# Fitting two helices along a bacterial signaling coiled coil

The surface covered here is a long strip running along two helices of the target. Its middle is mostly greasy, with I32, V35, V39, I42, L77, V85, I88 and L91, while acidic residues such as E73, E80, E94 and D101 lie along one side. The target is a methyl-accepting transducer domain-containing protein from Bacillales, a relative of the proteins that relay chemical signals in bacterial chemotaxis.

Target sequence: MQALNEQTGMIHNKTLEMSHMVQELNGSSNEIKNVIEIVKTIANQTNLLALNSAIEAARAGAHGKGFAVVADEVRKLADETKASVEQIASLIEESNAVTNDVVAAIEQIQALMHIGKKENEKLMVAFEGISTNVESTINDFQSVSQQISTLSTVIATMGSSSEQLEESASILDQTIQNF

The binder is a 64-residue minibinder made of two helices. Helix 1 lies mainly against the target's second helical stretch (E73 to V102), and helix 2 mainly against the first (K14 to A50). Every structure and every verdict on binding below was computed; none was measured in a laboratory.

Starting design: SEMVRRLRRINRKIQRSIKTLERILRRMRRIGAPMLAPLARATEELIALLKGNKSLIEQAIALM

Folding the sequences together gives this model.
Amino acid sequence: MQALNEQTGMIHNKTLEMSHMVQELNGSSNEIKNVIEIVKTIANQTNLLALNSAIEAARAGAHGKGFAVVADEVRKLADETKASVEQIASLIEESNAVTNDVVAAIEQIQALMHIGKKENEKLMVAFEGISTNVESTINDFQSVSQQISTLSTVIATMGSSSEQLEESASILDQTIQNF
Amino acid sequence: SEMVRRLRRINRKIQRSIKTLERILRRMRRIGAPMLAPLARATEELIALLKGNKSLIEQAIALM
Repeated sequence: MQALNEQTGMIHNKTLEMSHMVQELNGSSNEIKNVIEIVKTIANQTNLLALNSAIEAARAGAHGKGFAVVADEVRKLADETKASVEQIASLIEESNAVTNDVVAAIEQIQALMHIGKKENEKLMVAFEGISTNVESTINDFQSVSQQISTLSTVIATMGSSSEQLEESASILDQTIQNF
Repeated sequence: SEMVRRLRRINRKIQRSIKTLERILRRMRRIGAPMLAPLARATEELIALLKGNKSLIEQAIALM
């Protein structure tokens, strides 16, 4: 009984810790999703600015060649950034899927704990019944003990009566012989 | 145990993404073009959030 209640309390505390961690992960995931959208927006704007700069550099001919190299490198970085954050978005969705599986596991643990609590209540009722039967058995035993005491008294009285009868018979026999 | 394996795999991938973004950020700063400044700041913020998320995932694994 005590060990089962202690285990249930430890499991309950563990599920609360896991629930808190899930909440923190959900908050972190949502914050990351928001920043990813901001990064994607800025990357697209940077890409467009770099494209326009590259066009203007091409129109400047030989004088714009250095700017064209820089503009192309900026565009490439914007594209690489966008690709990277899209991959991260996929990882966040994968993390959310695991988080949802954790929630389902927590709910299943809580359901099992409820079933266990109800079974423990049934056990407590059964132990109450056993305790009542033990009390009744003790009372019966006390009654039987008292009956034994009474029988002992009767047996002792019968022994005394038998001794008295034996003595009376002996006296009668002596009286007859002395005649 | 399956959930722990999935989380560890995700964390390894997050770490690789952090490294990739850090390389990209260093290139942005090396170029120094003013049009990259907003993207560099947003990228830096994302890196910080990812490091925090990785730490939270490590804590979640420890509870399992």

Each round tried one or two mutations on the running best, the strongest design so far by prediction.

## A60Y

The first round changed A60, near the end of helix 2, to tyrosine. The mutation is predicted to be deleterious, so the starting design remained the running best. A60 is a small side chain resting against the target's M21. The model gave no trustworthy placement for Y60, so the contacts cannot explain the loss; tyrosine's much greater bulk is one possible cause.

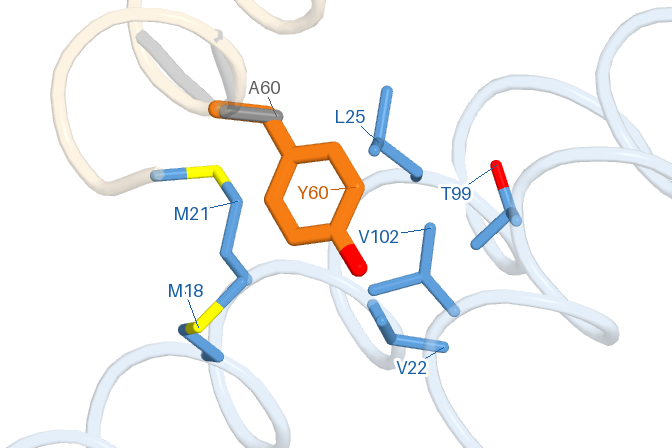
Close-up of A60Y, with the old side chain in gray, the new one in orange and target residues including M18, M21 and L25 in blue. These views use one predicted model apiece and draw its polar contacts as dashes; the text follows the consensus of the predictions, so the two can differ.

## L36Y and L46M

Two helix 2 leucines changed together: L36 to tyrosine and L46 to methionine. The pair is predicted to bind more weakly, and neither mutation was kept. L36 had touched the target's V74, and L46 its V35 and I36, all nonpolar neighbors. Neither new side chain was placed reliably, so the loss cannot be assigned to one of them.

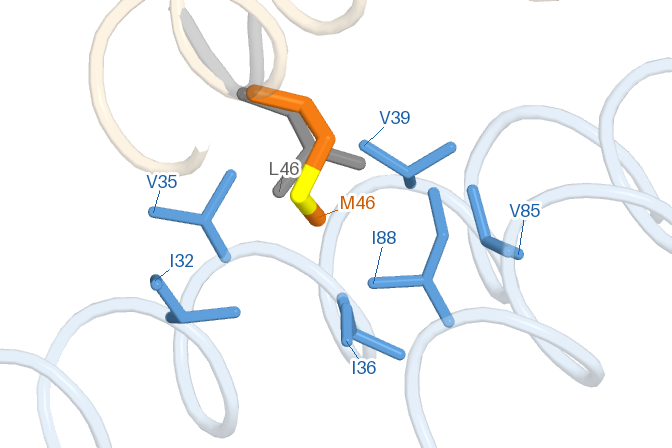
L46M laid onto the earlier design's pose, near target residues V35, I36 and I88.

## I10V and L63Y

This round trimmed I10 on helix 1 to valine and turned L63, near the end of helix 2, into tyrosine. The result was a predicted loss, and the running best stood. I10 had lain against the target's E94 and S95. L63 had touched E17 and M21, while its backbone hydrogen-bonded to K14. With no dependable pose for either replacement, the cause stays open.

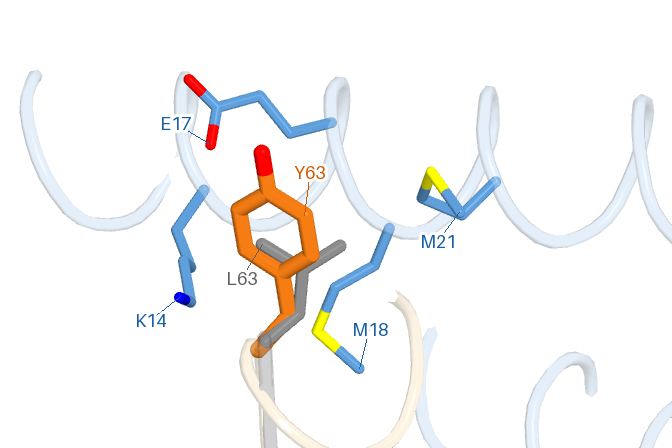
Close-up of L63Y beside target residues K14, E17, M18 and M21.

## T43I

Here T43, in the first half of helix 2, became isoleucine. The mutation is predicted to be strongly beneficial, and it was carried forward. The threonine had only grazed the target's T81; I43 makes fuller contact with it. Elsewhere, the binder's M28 gained contact with L77 and its E45 with V35. The likely reason is that isoleucine offers a larger nonpolar surface than threonine.

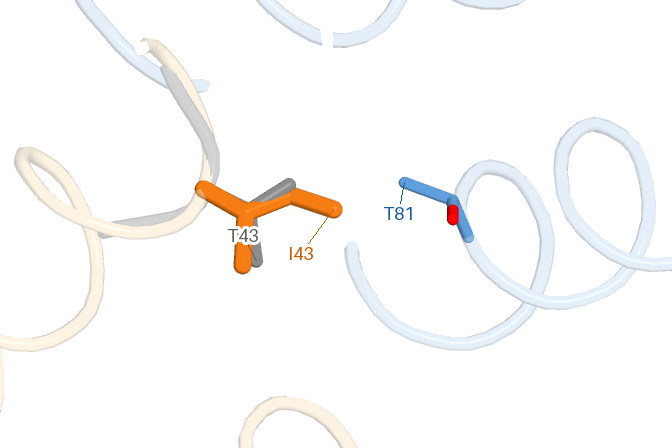
Close-up of T43I and the target's T81.

## M3I and A60L

M3, near the start of helix 1, became isoleucine, and A60 became leucine. Together they are predicted to bind much more tightly, and both joined the running best. I3 kept contact with the target's D101 but gave up V102. L60 exchanged M21 for M18 and L25. On helix 1, I10 newly reached L91 and V98, and K13 formed a salt bridge with E94. Leucine's larger nonpolar surface probably suits M18 and L25, but the two mutations were never separated.

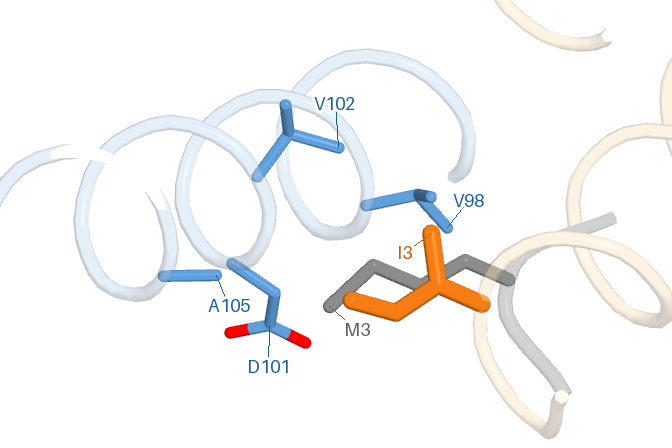
Close-up of M3I near target residues V98, D101 and V102.

## M35H and L50S

Two nonpolar residues of helix 2 turned polar: M35 became histidine and L50 became serine. A large predicted loss followed, and both were dropped. M35 had contacted the target's L49, A50 and V74, but H35 only skims T46. L50 had rested on I32 and I88, which S50 scarcely reaches. Polar side chains probably make poor partners for these greasy residues, though the shares of the two mutations are unknown.

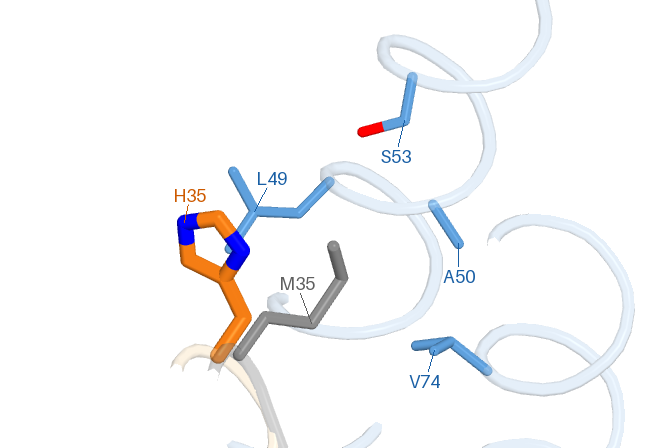
Close-up of M35H near target residues L49, A50 and V74.

## I10Y

I10 on helix 1 was replaced alone, this time by tyrosine. It is predicted to be strongly deleterious, so isoleucine stayed. In the running best, I10 touched the target's L91, E94, S95 and V98. Y10 had no reliable placement. Tyrosine's size and polar hydroxyl may fit badly where isoleucine had settled, but the contacts cannot confirm it.

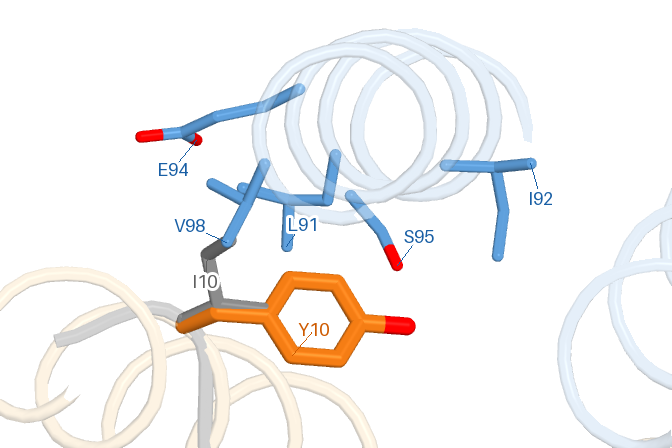
Close-up of I10Y among target residues L91, E94, S95 and V98.

## A42Y and I57F

Both mutations put aromatic rings on helix 2, at A42 and I57. The pair is predicted to bind far more weakly and was not kept. On paper, contacts grew: Y42 met the target's I38 and I42, and F57 added S95 to the existing contact with L25. However, the binder's L39 lost A78. The extra bulk may have cost more than it brought, but the contacts do not settle the matter.

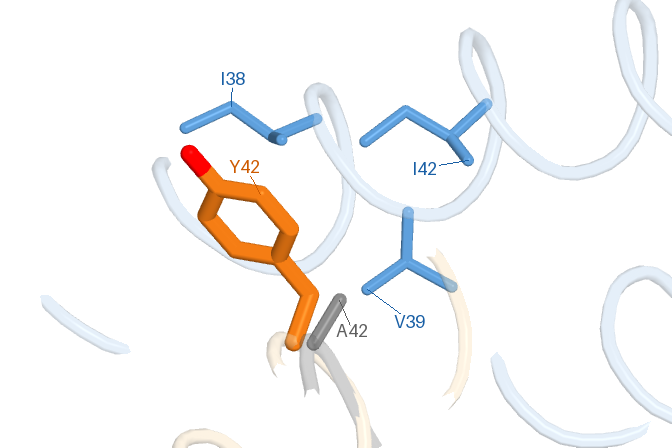
Close-up of A42Y near target residues I38, V39 and I42.

## K13R and L63I

K13 on helix 1 became arginine while L63 became isoleucine. The pair is predicted to be neutral, and the running best did not change. R13 kept both the contact with the target's L91 and the salt bridge with E94, as expected when one positive charge replaces another. I63 held E17, M18 and M21, and added K14, including a hydrogen bond from its backbone.

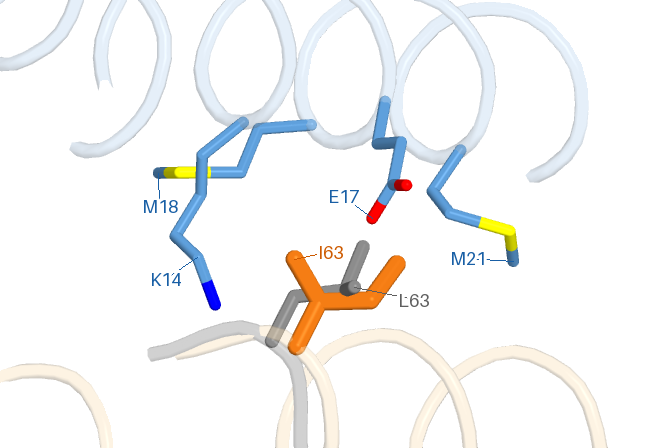
Close-up of L63I beside target residues K14, E17, M18 and M21.

## I57R

I57, toward the end of helix 2, became arginine. On its own this is a predicted loss, and isoleucine was retained. I57 had rested on the target's L25; R57 instead hydrogen-bonds to S95. Meanwhile, helix 1 lost contacts from I10 and I14 to L91, along with the salt bridge between K13 and E94. One new polar contact probably did not make up for the nonpolar ones given up.

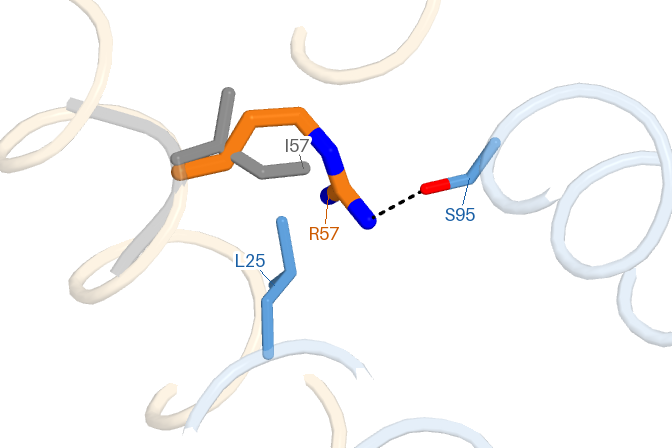
Close-up of I57R near target residues L25 and S95.

## K13R and Q59W

Arginine at K13 was paired with tryptophan at Q59 on helix 2. The prediction shows no meaningful change, so neither was adopted. R13 again reproduced lysine's contacts with the target's L91 and E94. W59 still touched M21, as Q59 had, while the neighboring L60 lost M18. The larger ring brought no additional target residue into contact.

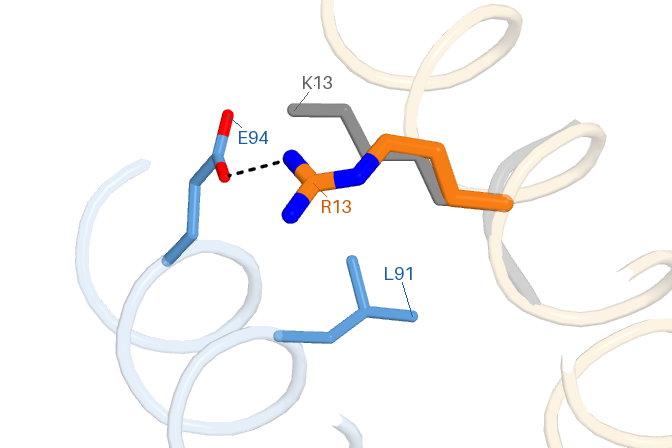
Close-up of K13R with target residues L91 and E94.

## P38A and L60W

P38, early in helix 2, became alanine, and L60 became tryptophan. Together they are predicted to be strongly deleterious, and both were discarded. A38 stayed as marginal to the target's I42 as P38 had been. W60 touched more of the target, adding M21, V22, T99 and V102 while losing M18. Yet I3 lost D101, and I10 lost L91 and V98. Perhaps the bulky ring disturbed helix 1, but the pairing leaves that unproven.

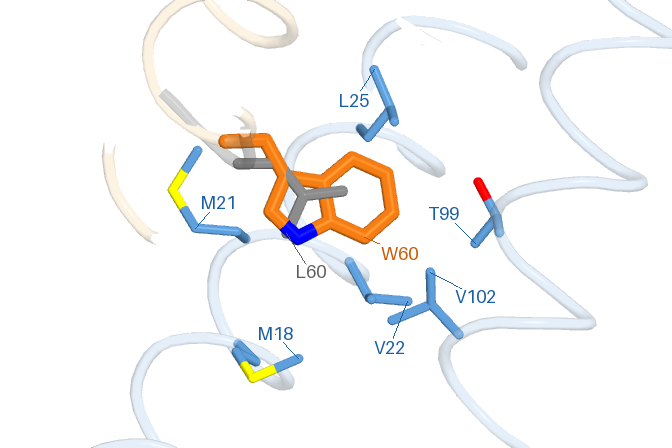
Close-up of L60W among target residues M18, M21, V22, L25, T99 and V102.

## L21F and M64L

L21 on helix 1 became phenylalanine, and the final residue, M64, became leucine. The two are predicted to bind more weakly, and the running best held. F21 kept the target's I88 and added S84 and V85, while L64 remained at the margin of M18, like M64 before it. Against that, I10 and I14 both lost L91, and L46 lost I36. The larger ring may have gained local contact at the expense of its neighbors.

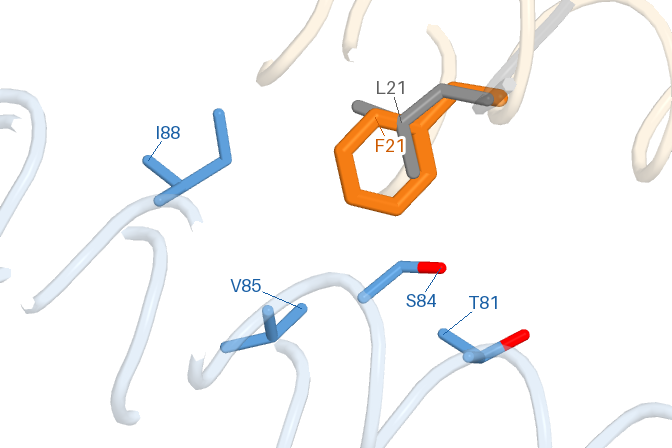
Close-up of L21F near target residues S84, V85 and I88.

## L49N and N53K

On helix 2, L49 became asparagine and N53 became lysine. The pair is predicted to be beneficial, and both were carried forward. N49 kept the target's I32 but lost E31 and V35. K53 traded a hydrogen bond with S28 for ones with S29 and S95, and touched I92 as well as I32. Lysine's longer chain, polar at its tip, plausibly suits this mixed patch. One blemish is the binder's E45, now near the target's like-charged E31.

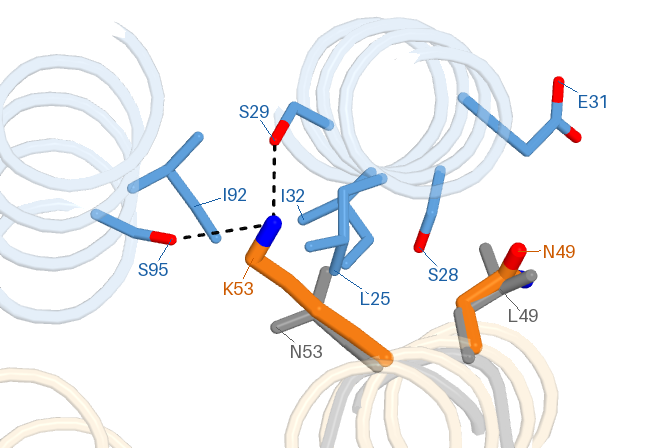
Close-up of L49N and N53K near target residues S29, E31, I32, I92 and S95.

## L63F

L63 was changed alone, to phenylalanine. The mutation is predicted to be neutral, and leucine stayed. F63 kept the target's E17 and M18 and added K14 and M21, while the binder's Q59 lost its own contact with M21. That exchange may explain why the wider ring made little difference.

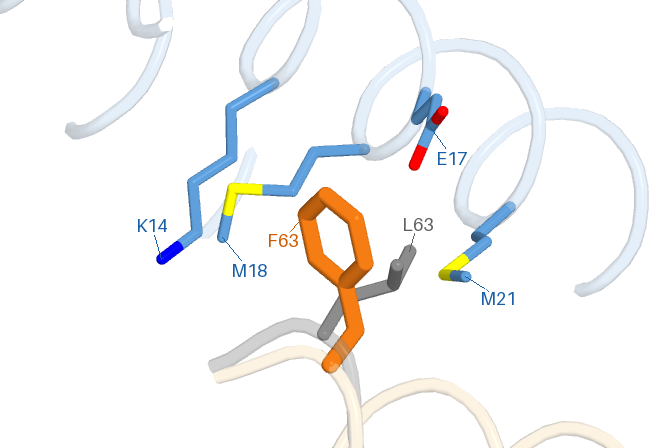
Close-up of L63F beside target residues K14, E17, M18 and M21.

## I31N

I31, at the end of helix 1, became asparagine. Its predicted effect is neutral, and the mutation was not taken up. I31 had rested on the target's E73; N31 only brushes V70, E73 and V74. R9 also lost its salt bridge with E94. The small effect suggests that I31 contributes little.

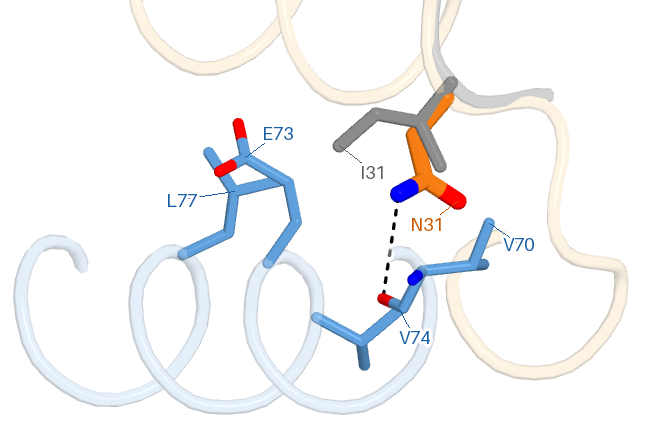
Close-up of I31N near target residues V70, E73 and V74.

## R27L and L39I

R27 on helix 1 became leucine, and L39 on helix 2 became isoleucine. Predicted binding was essentially unchanged, so the running best stood. L27 kept the target's L77 but lost the salt bridge with E80, which the binder's R23 picked up. I39 kept I42, A43, A78 and T81, losing only T46. Charge and greasy contact were both largely preserved, which fits the flat result.

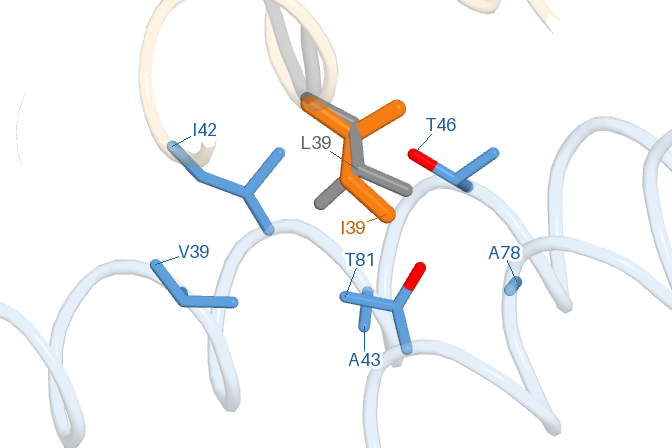
Close-up of L39I among target residues I42, A43, T46, A78 and T81.

## The final design

The overall best is the design from the L49N and N53K round. It carries M3I, T43I, L49N, N53K and A60L, and is predicted to bind much more tightly than the starting design.

Final design: SEIVRRLRRINRKIQRSIKTLERILRRMRRIGAPMLAPLARAIEELIANLKGKKSLIEQLIALM

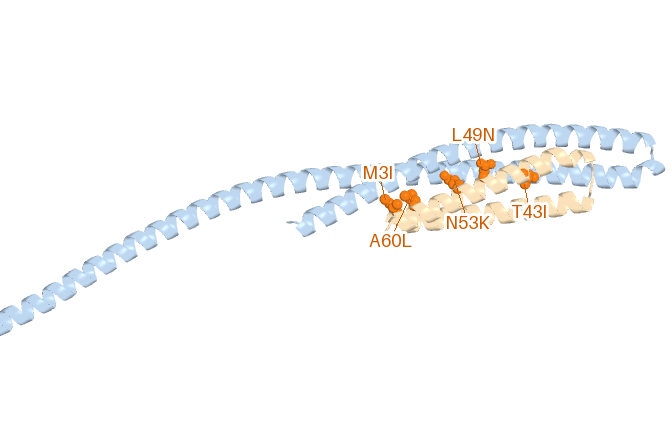
The whole final complex, with the target in pale blue, the binder in pale orange and the side chains that differ from the start as orange spheres.

## What this target wants from a binder

The predictions favor a continuous nonpolar seam. On helix 2, M35, L39, I43, L46 and L50 cover the target's greasy middle. T43I is the clearest lesson, since it was tested alone and brought a large predicted gain. Polar replacements at M35 and L50 did badly together. L39 can apparently become isoleucine.

On helix 1, I10 is best left as isoleucine: tyrosine alone was strongly unfavorable, and valine failed alongside L63Y. Positive side chains suit the acidic side, with R6 facing D101 and K13 facing E94. Lysine and arginine look interchangeable at position 13, and R27 may be dispensable when R23 can reach E80.

Near the end of helix 2, position 60 favors leucine, although its gain came alongside M3I. Tyrosine failed there alone, and tryptophan failed alongside P38A. Position 63 accepts leucine or phenylalanine, and probably isoleucine. I57 is better kept than replaced by arginine. Lysine at 53 looks promising for the mixed patch around S29, I32, I92 and S95, though it was tested only with L49N.

The main thing to avoid is judging a mutation by its own new contacts. Several bulky aromatics touched more of the target, yet were predicted to be neutral or worse, often while contacts elsewhere were lost.